The starting design is an antibody Fv modelled against small ribosomal subunit protein bS6 from Chloroflexota. It sits across a target helix, the loop that follows it and the neighbouring strand. The heavy chain covers the helix and strand, while the light chain meets the end of the helix and the loop.

Target sequence: MREYEVVVIVQPDLDDTAFADVVGRISGWIKDSGGEVSKTDVWGKRQLAYPIRKYNEGQYFLMNVKMAPTFGTELDRNLRFLEPVIRYMLVAK

Starting design: VH: QVQLVQSGAEVKKPGSSVKVSCKASGYTFTLGHIHWVRQAPGQGLEWMGEIFPLSGFTDYNQRFKGRVTITADESTSTAYMELSSLRSEDTAVYYCARPPNLKDTALDIWGQGTLVTVSS VL: DIVMTQTPLSLSVTPGQPASISCRSSQSVVNSFGRTFLHWYLQKPGQSPQLLIYEASNRFSGVPDRFSGSGSGTDFTLKISRVEAEDVGVYYCMQGFGKQHTFGQGTKLEIK

Computed backbone of the complex, before any changes:
Amino acid sequence: MREYEVVVIVQPDLDDTAFADVVGRISGWIKDSGGEVSKTDVWGKRQLAYPIRKYNEGQYFLMNVKMAPTFGTELDRNLRFLEPVIRYMLVAK
Amino acid sequence: QVQLVQSGAEVKKPGSSVKVSCKASGYTFTLGHIHWVRQAPGQGLEWMGEIFPLSGFTDYNQRFKGRVTITADESTSTAYMELSSLRSEDTAVYYCARPPNLKDTALDIWGQGTLVTVSS
Amino acid sequence: DIVMTQTPLSLSVTPGQPASISCRSSQSVVNSFGRTFLHWYLQKPGQSPQLLIYEASNRFSGVPDRFSGSGSGTDFTLKISRVEAEDVGVYYCMQGFGKQHTFGQGTKLEIK
Repeated sequence: MREYEVVVIVQPDLDDTAFADVVGRISGWIKDSGGEVSKTDVWGKRQLAYPIRKYNEGQYFLMNVKMAPTFGTELDRNLRFLEPVIRYMLVAK
Repeated sequence: QVQLVQSGAEVKKPGSSVKVSCKASGYTFTLGHIHWVRQAPGQGLEWMGEIFPLSGFTDYNQRFKGRVTITADESTSTAYMELSSLRSEDTAVYYCARPPNLKDTALDIWGQGTLVTVSS
Repeated sequence: DIVMTQTPLSLSVTPGQPASISCRSSQSVVNSFGRTFLHWYLQKPGQSPQLLIYEASNRFSGVPDRFSGSGSGTDFTLKISRVEAEDVGVYYCMQGFGKQHTFGQGTKLEIK
């Protein structure tokens, strides 16, 4: 197990329920892999430094996680295909 | 201008290794994947693998498992592909390529290609 | 692995005539949100591949409108409404949905 920061930017037009569903999905994937989420920090809606796809803003959150590096490849793939996510960062600590 | 510029052609003997570099410019290197694709003479395109430079996460074509290693150096905005235990059938042009962002899989920018010739 | 099968493997076309290339995947390349991960590339003689069509039907920037893509699920088609001399090369479909990305065998287009 290794520590990572997971930063996720989602579409700005998600309501609170849809946003919570995205957070819950990602947390669930990490927990189901045998990892853990030690912190979830919601930063809220923010302007993007440059447009992403067609968006000028996004809803940000950060997770501090422990997970196997081999699962990191699968998390990368899952985030790639989770449509409400417009950008993400996976940073090893 | 977004570019991927690759290292020069190489001639190798069977059993050796080759390491091809791919230098990115004109965009933030850590915000997208780098893919490697090869093409043997007169043949089609074959995907070799990818790397997410920020995290170091890689994924490989299973046909190369154990022989291919993809790495990235954030400080120089350069990805590398190393192929070990070279055989004559590894003679090919090796391309690096990238999608516009992490959510895309279409490869919009390609390197110029690196010819690797494996001969005894 | 998702196998991508192109037909025909070779095409000889009189300038100004249409051309059609088929690509079939061994399983669906559409995600649960309806997004299609099927892309088309052209490799002109002596050049690197270049993106033509992304996500089945979207023309990439700078690609002439005589190129169009269609299809869904497992069956995809690239069409050129009027072939020009600059269209010579090898056309590849690619899927980016599976764990392993895979290309079709390629379709060589020549001018007759």

All structures and outcomes here are computed rather than measured, with each effect coming from a comparison of predicted interfaces. Numbering runs sequentially along each chain, not by an antibody scheme, and residues without a heavy-chain or light-chain label belong to the target.

At the centre, Arg80 forms a salt bridge with heavy-chain Glu50, and heavy-chain His33 hydrogen-bonds to both Arg80 and Asp76. Heavy-chain Lys103 reaches the target backbone where the helix ends. On one flank, heavy-chain Phe57 lies against Tyr4, Gly72, Thr73 and Leu90. On the other, light-chain Phe33 and Phe37 cover the stretch from Phe81 to Pro84.

The first candidate has aspartate in place of heavy-chain Lys103, and as a result predicted affinity drops. The lysine hydrogen-bonds to the backbone of Leu79, Arg80, Leu82 and Val85. Carbonyl oxygens exposed at the end of a helix suit an ammonium group, whereas a short carboxylate would probably be repelled. That remains an inference, since the variant cannot be placed reliably on the target.

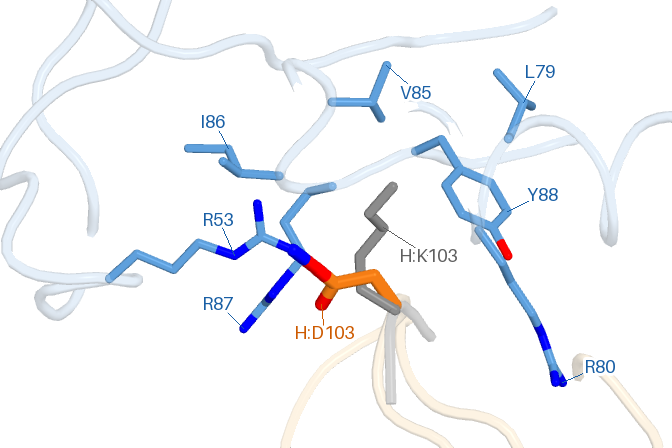
Aspartate (orange) in place of heavy-chain Lys103 (gray), with target residues including Leu79, Arg80 and Val85 in blue. Each close-up shows one of several predicted models, with close polar atoms joined by dashes; some don't hold up in repeat predictions, and the text doesn't count them.

Putting methionine in place of both heavy-chain Phe57 and heavy-chain Lys103 weakens predicted binding. Methionine has neither the flat ring that lies against Tyr4 and Leu90 nor the amine that bonds to the target backbone. Either loss could matter, and the modelled complex is too uncertain to separate them. The starting design stays.

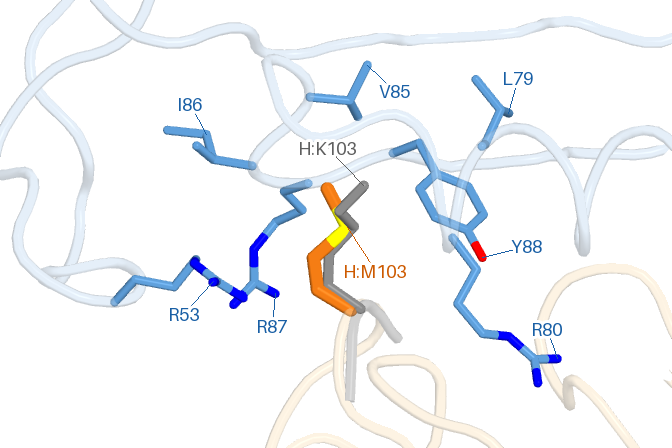
Methionine in place of heavy-chain Lys103, laid onto the earlier design's pose near target Leu79, Arg80 and Val85.

With glutamine in place of heavy-chain Leu102 and tyrosine in place of light-chain Phe33, the modelled hold on the target tightens. The leucine simply rests against Tyr88, while the glutamine also touches Arg87 and hydrogen-bonds to the Tyr88 backbone. The tyrosine keeps the old ring's contacts with Leu82, Glu83 and Pro84 and adds a hydrogen bond to Arg25. Heavy-chain Phe52 loses touch with Leu90. Either new bond could explain the gain, and both substitutions carry forward.

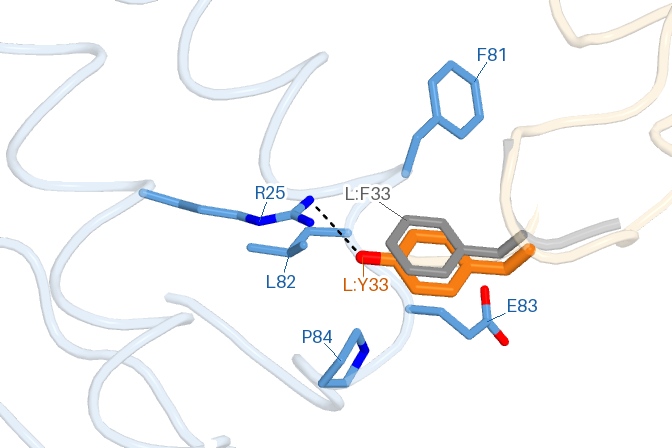
Tyrosine in place of light-chain Phe33, with target Arg25, Leu82, Glu83 and Pro84.

Tyrosine in place of both heavy-chain Thr105 and light-chain Gly98 is, in predicted binding, a large step backward from the best design so far. The threonine only grazes Arg80, as the glycine does Arg77. Such light contact need not mean spare room, and the bulky rings may crowd the helix or distort the binder's loops. No dependable pose emerges to confirm this.

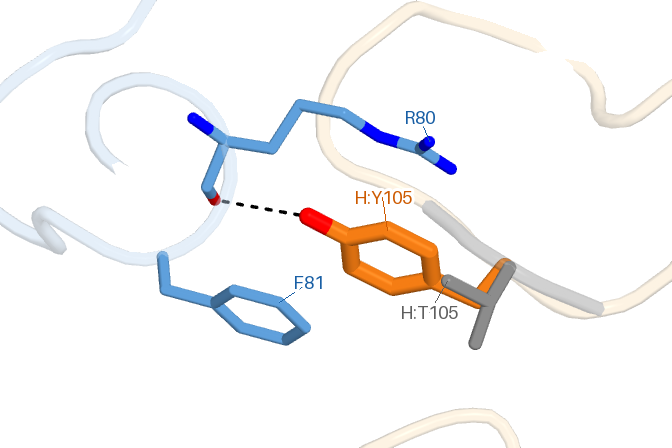
Tyrosine in place of heavy-chain Thr105, beside target Arg80 and Phe81.

Glutamate in place of heavy-chain His33, together with arginine in place of light-chain Tyr33, is flagged by the prediction as an affinity loss. The histidine bonds to Asp76 and Arg80, and a glutamate there could be repelled by Asp76. Likewise, the arginine would bring positive charge near Arg25 while removing the ring that covers the loop. Both explanations are tentative because the candidate's position is unresolved.

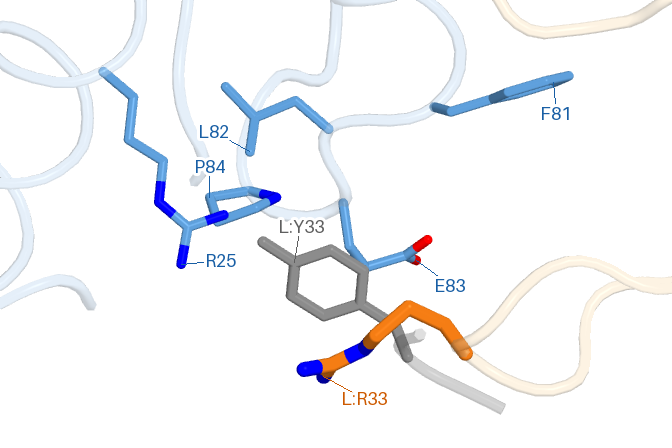
Arginine in place of light-chain Tyr33, with target Arg25 and Phe81 through Pro84.

Introducing tyrosine in place of light-chain His101 raises the binder's predicted affinity. The histidine hardly reaches Arg80, but the longer tyrosine hydrogen-bonds to it, and heavy-chain Thr105 also settles against Phe81. As the only substitution, the tyrosine earns the credit, probably by giving the central arginine another polar partner. It joins the best design so far.

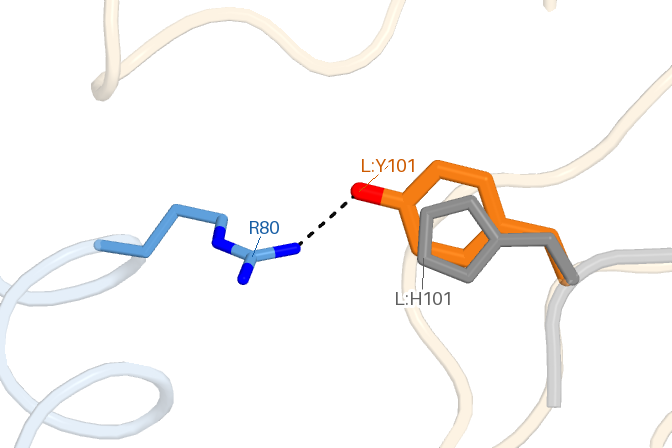
Tyrosine in place of light-chain His101, next to target Arg80.

The next candidate has glutamate in place of light-chain Gly96 and methionine in place of light-chain Phe97, and much predicted affinity is lost as a result. Where the glycine skims Phe81, the glutamate forms a salt bridge with Arg80. However, the phenylalanine's contact with Phe81 and its backbone hydrogen bond to Arg77 disappear, and the methionine finds no lasting partner. Those losses, or the cost of fitting a charged group into a glycine's space, seem to outweigh the new salt bridge.

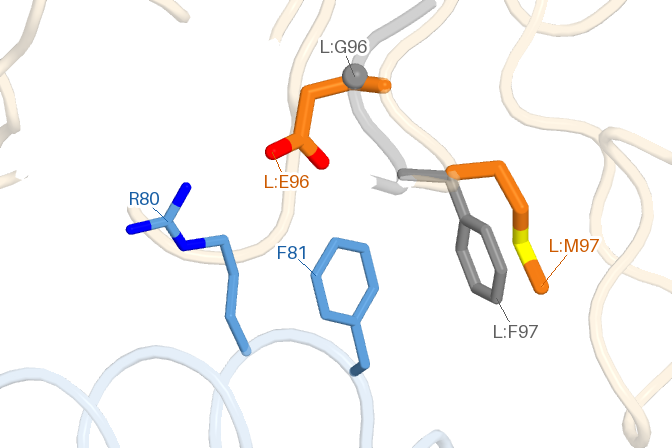
Glutamate in place of light-chain Gly96 and methionine in place of light-chain Phe97, with target Arg80 and Phe81.

Combining aspartate in place of heavy-chain Glu50 with methionine in place of heavy-chain Gln102 greatly weakens computed binding. The aspartate still pairs with Arg80 and no longer sits close to the like-charged Asp76. The methionine still touches Arg87 and Tyr88 but gives up the hydrogen bond to the Tyr88 backbone. The shorter acid may make a strained salt bridge, though the contacts do not explain so large a drop.

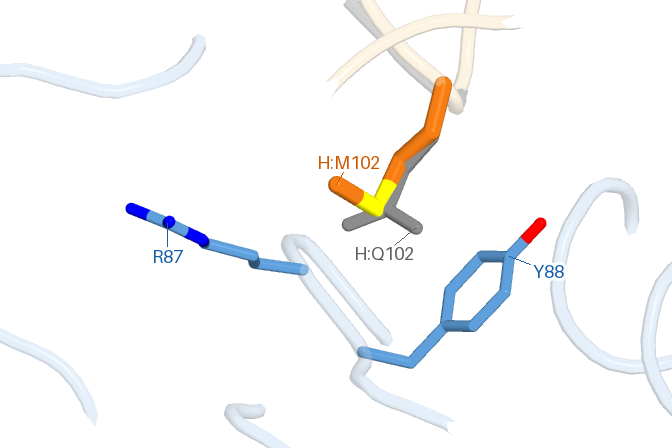
Methionine in place of heavy-chain Gln102, beside target Arg87 and Tyr88.

With arginine in place of heavy-chain Ser55 and glycine in place of heavy-chain Asp104, the predicted hold loosens sharply. The small serine fits against Leu90, an unpromising neighbour for a long, charged side chain. The aspartate forms a salt bridge with Arg53, which glycine cannot do, and glycine may also slacken the loop carrying heavy-chain Lys103. The model offers no trustworthy arrangement in which to check these ideas.

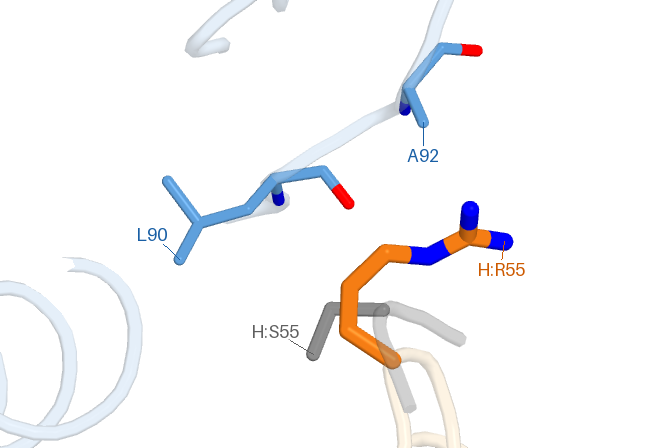
Arginine in place of heavy-chain Ser55, near target Leu90 and Ala92.

Aspartate in place of light-chain Phe37 is a step backward in predicted binding from the best design so far. The phenylalanine lies against Phe81, which the aspartate scarcely reaches. The likely cost is trading an aromatic contact for a charge beside a hydrophobic ring. Heavy-chain Glu50 is no longer close to Asp76, but any relief from that is not enough.

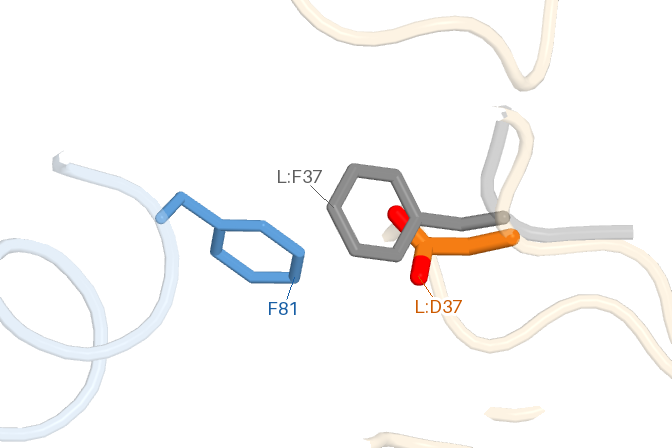
Aspartate in place of light-chain Phe37, next to target Phe81.

Arginine in place of heavy-chain His33, paired with tryptophan in place of heavy-chain Lys103, comes up as a large predicted affinity loss. Arginine would put positive charge beside Arg80, where the histidine offers a hydrogen bond. Tryptophan is poorly shaped to reproduce the lysine's bonds to the target backbone. The binding geometry is uncertain, so neither can be singled out.

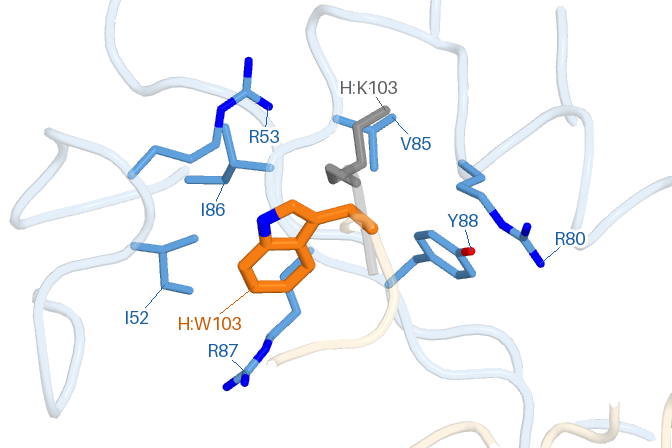
Tryptophan in place of heavy-chain Lys103, with target Arg80, Val85, Ile86 and Tyr88.

Introducing tyrosine in place of heavy-chain Lys103 and asparagine in place of light-chain Tyr101 lowers expected affinity steeply. This removes the ammonium group at the helix end, and asparagine is probably too short to keep the bond to Arg80. As with the acidic, aliphatic and aromatic replacements of this lysine above, the prediction does not settle on a clear complex.

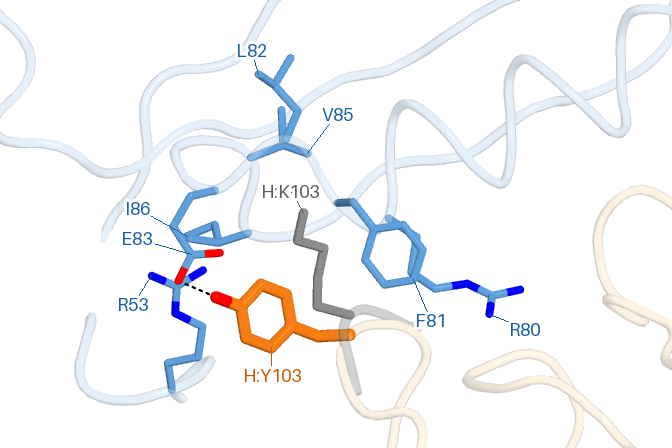
Tyrosine in place of heavy-chain Lys103, with target Arg80, Phe81, Leu82 and Val85.

Another candidate carries aspartate in place of heavy-chain Leu31 and proline in place of heavy-chain Asp59, and it gains predicted affinity. The leucine only brushes Tyr50, Arg87 and Met89, whereas the new aspartate hydrogen-bonds to Tyr50 and forms a salt bridge with Arg87. The proline keeps its predecessor's contact with Thr73. Heavy-chain Thr58 loses its backbone bond to Thr73, and heavy-chain Thr105 its contact with Phe81. The new polar contacts are a plausible cause, but the proline may contribute too. Both substitutions are kept.

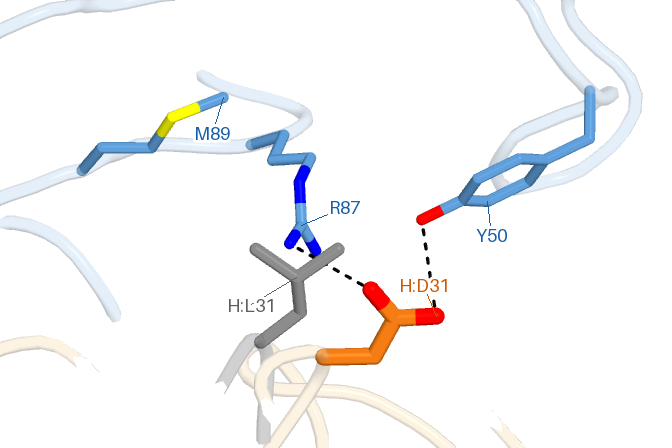
Aspartate in place of heavy-chain Leu31, with target Tyr50, Arg87 and Met89.

Leucine in place of heavy-chain Gln102, a return to the starting residue, has essentially no effect on predicted binding. Contact with Tyr88 survives, while the bond to its backbone and the contact with Arg87 go, as does a bond from light-chain Asn31 to Glu83. The glutamine's hydrogen bond therefore seems dispensable here, which hints that light-chain Tyr33 mattered more when the two arrived together. The best design so far keeps the glutamine.

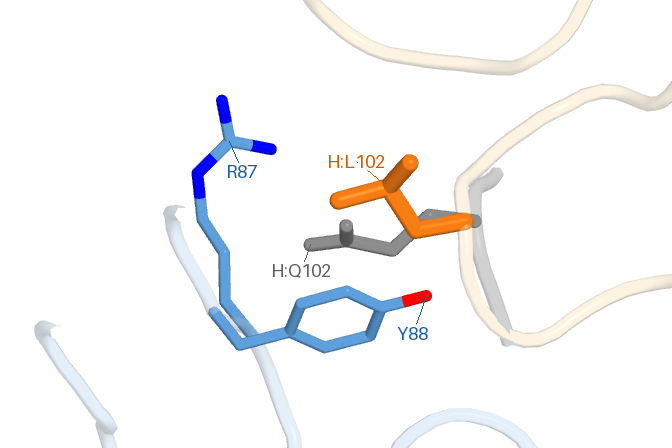
Leucine in place of heavy-chain Gln102, beside target Arg87 and Tyr88.

With asparagine in place of heavy-chain Phe52, the computed hold tightens. In this background the ring makes only glancing contact with Asp76 and Tyr88, while the asparagine hydrogen-bonds to Asp76. A small amide donor probably suits that carboxylate better than a loosely seated hydrophobic ring. Heavy-chain Lys103 also shifts its packing from Val85 to Tyr88. The asparagine carries forward.

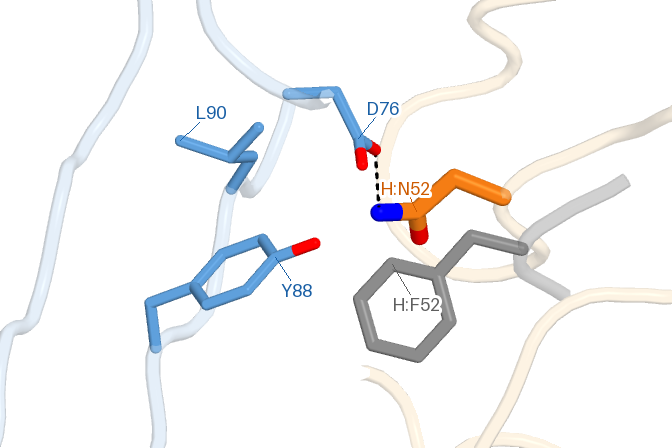
Asparagine in place of heavy-chain Phe52, with target Asp76, Tyr88 and Leu90.

Alanine in place of heavy-chain Thr58, with leucine in place of heavy-chain Gln102, is a predicted improvement over the best design so far. The alanine, like the threonine, only skims Thr73, and the leucine stays against Tyr88 without bonding to its backbone. Heavy-chain Lys103 regains its packing against Val85 and light-chain Asn31 bonds to the Phe81 backbone, while heavy-chain Ser55 loses a backbone bond with Leu90. These exchanges do not clearly explain the gain. Leucine alone is neutral in an earlier background, but alanine is never tested alone. Both are kept.

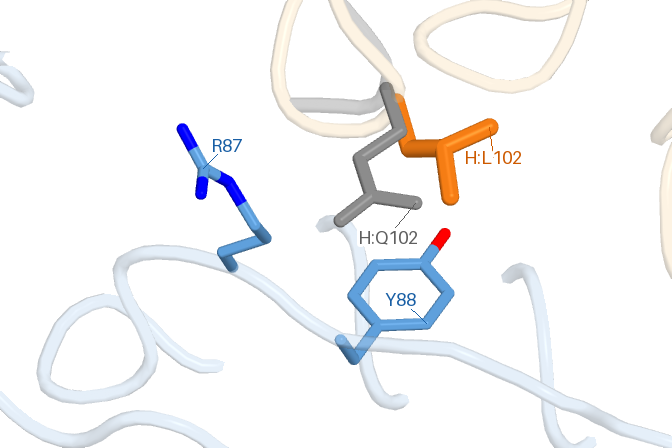
Leucine in place of heavy-chain Gln102, with target Arg87 and Tyr88.

That candidate is the best overall, with a confidently modelled interface and far better predicted binding than the start. It differs from the start by heavy-chain Asp31, Asn52, Ala58 and Pro59, and by light-chain Tyr33 and Tyr101.

Final design: VH: QVQLVQSGAEVKKPGSSVKVSCKASGYTFTDGHIHWVRQAPGQGLEWMGEINPLSGFAPYNQRFKGRVTITADESTSTAYMELSSLRSEDTAVYYCARPPNLKDTALDIWGQGTLVTVSS VL: DIVMTQTPLSLSVTPGQPASISCRSSQSVVNSYGRTFLHWYLQKPGQSPQLLIYEASNRFSGVPDRFSGSGSGTDFTLKISRVEAEDVGVYYCMQGFGKQYTFGQGTKLEIK

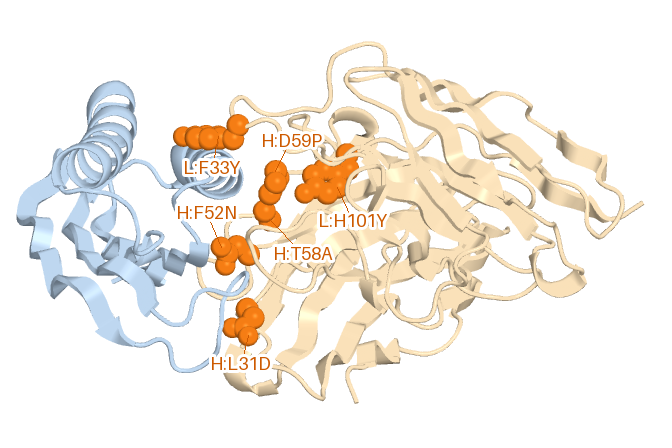
The whole final complex, with the target pale blue, the binder pale orange and the side chains that differ from the start as orange spheres.

Against this target, the predictions favor a polar centre built around Asp76 and Arg80. That means an acid and hydrogen-bonding partners for Arg80, supplied by heavy-chain Glu50, heavy-chain His33 and light-chain Tyr101, plus a small donor such as heavy-chain Asn52 for Asp76. They also favor lysine at heavy-chain position 103 to meet the backbone at the helix end, since every candidate that replaces it fares worse.

Around that centre, they favor aromatic cover: heavy-chain Phe57 on the patch around Tyr4 and Leu90, light-chain Phe37 and Phe97 against the target's Phe81, and light-chain Tyr33 over the loop, within reach of Arg25. An acid at heavy-chain position 31 appears to suit Tyr50 and Arg87, though only the Tyr50 bond persists in the final model. Heavy-chain position 102 accepts either leucine or glutamine against Tyr88.

The predictions disfavor swapping a ring beside Phe81 for a charge. With less certainty, because those substitutions come in pairs, they also disfavor placing like charges near Arg25, Asp76 or Arg80, shortening heavy-chain Glu50, removing heavy-chain Asp104, and putting bulky side chains where glycine, serine or threonine sits close to the target.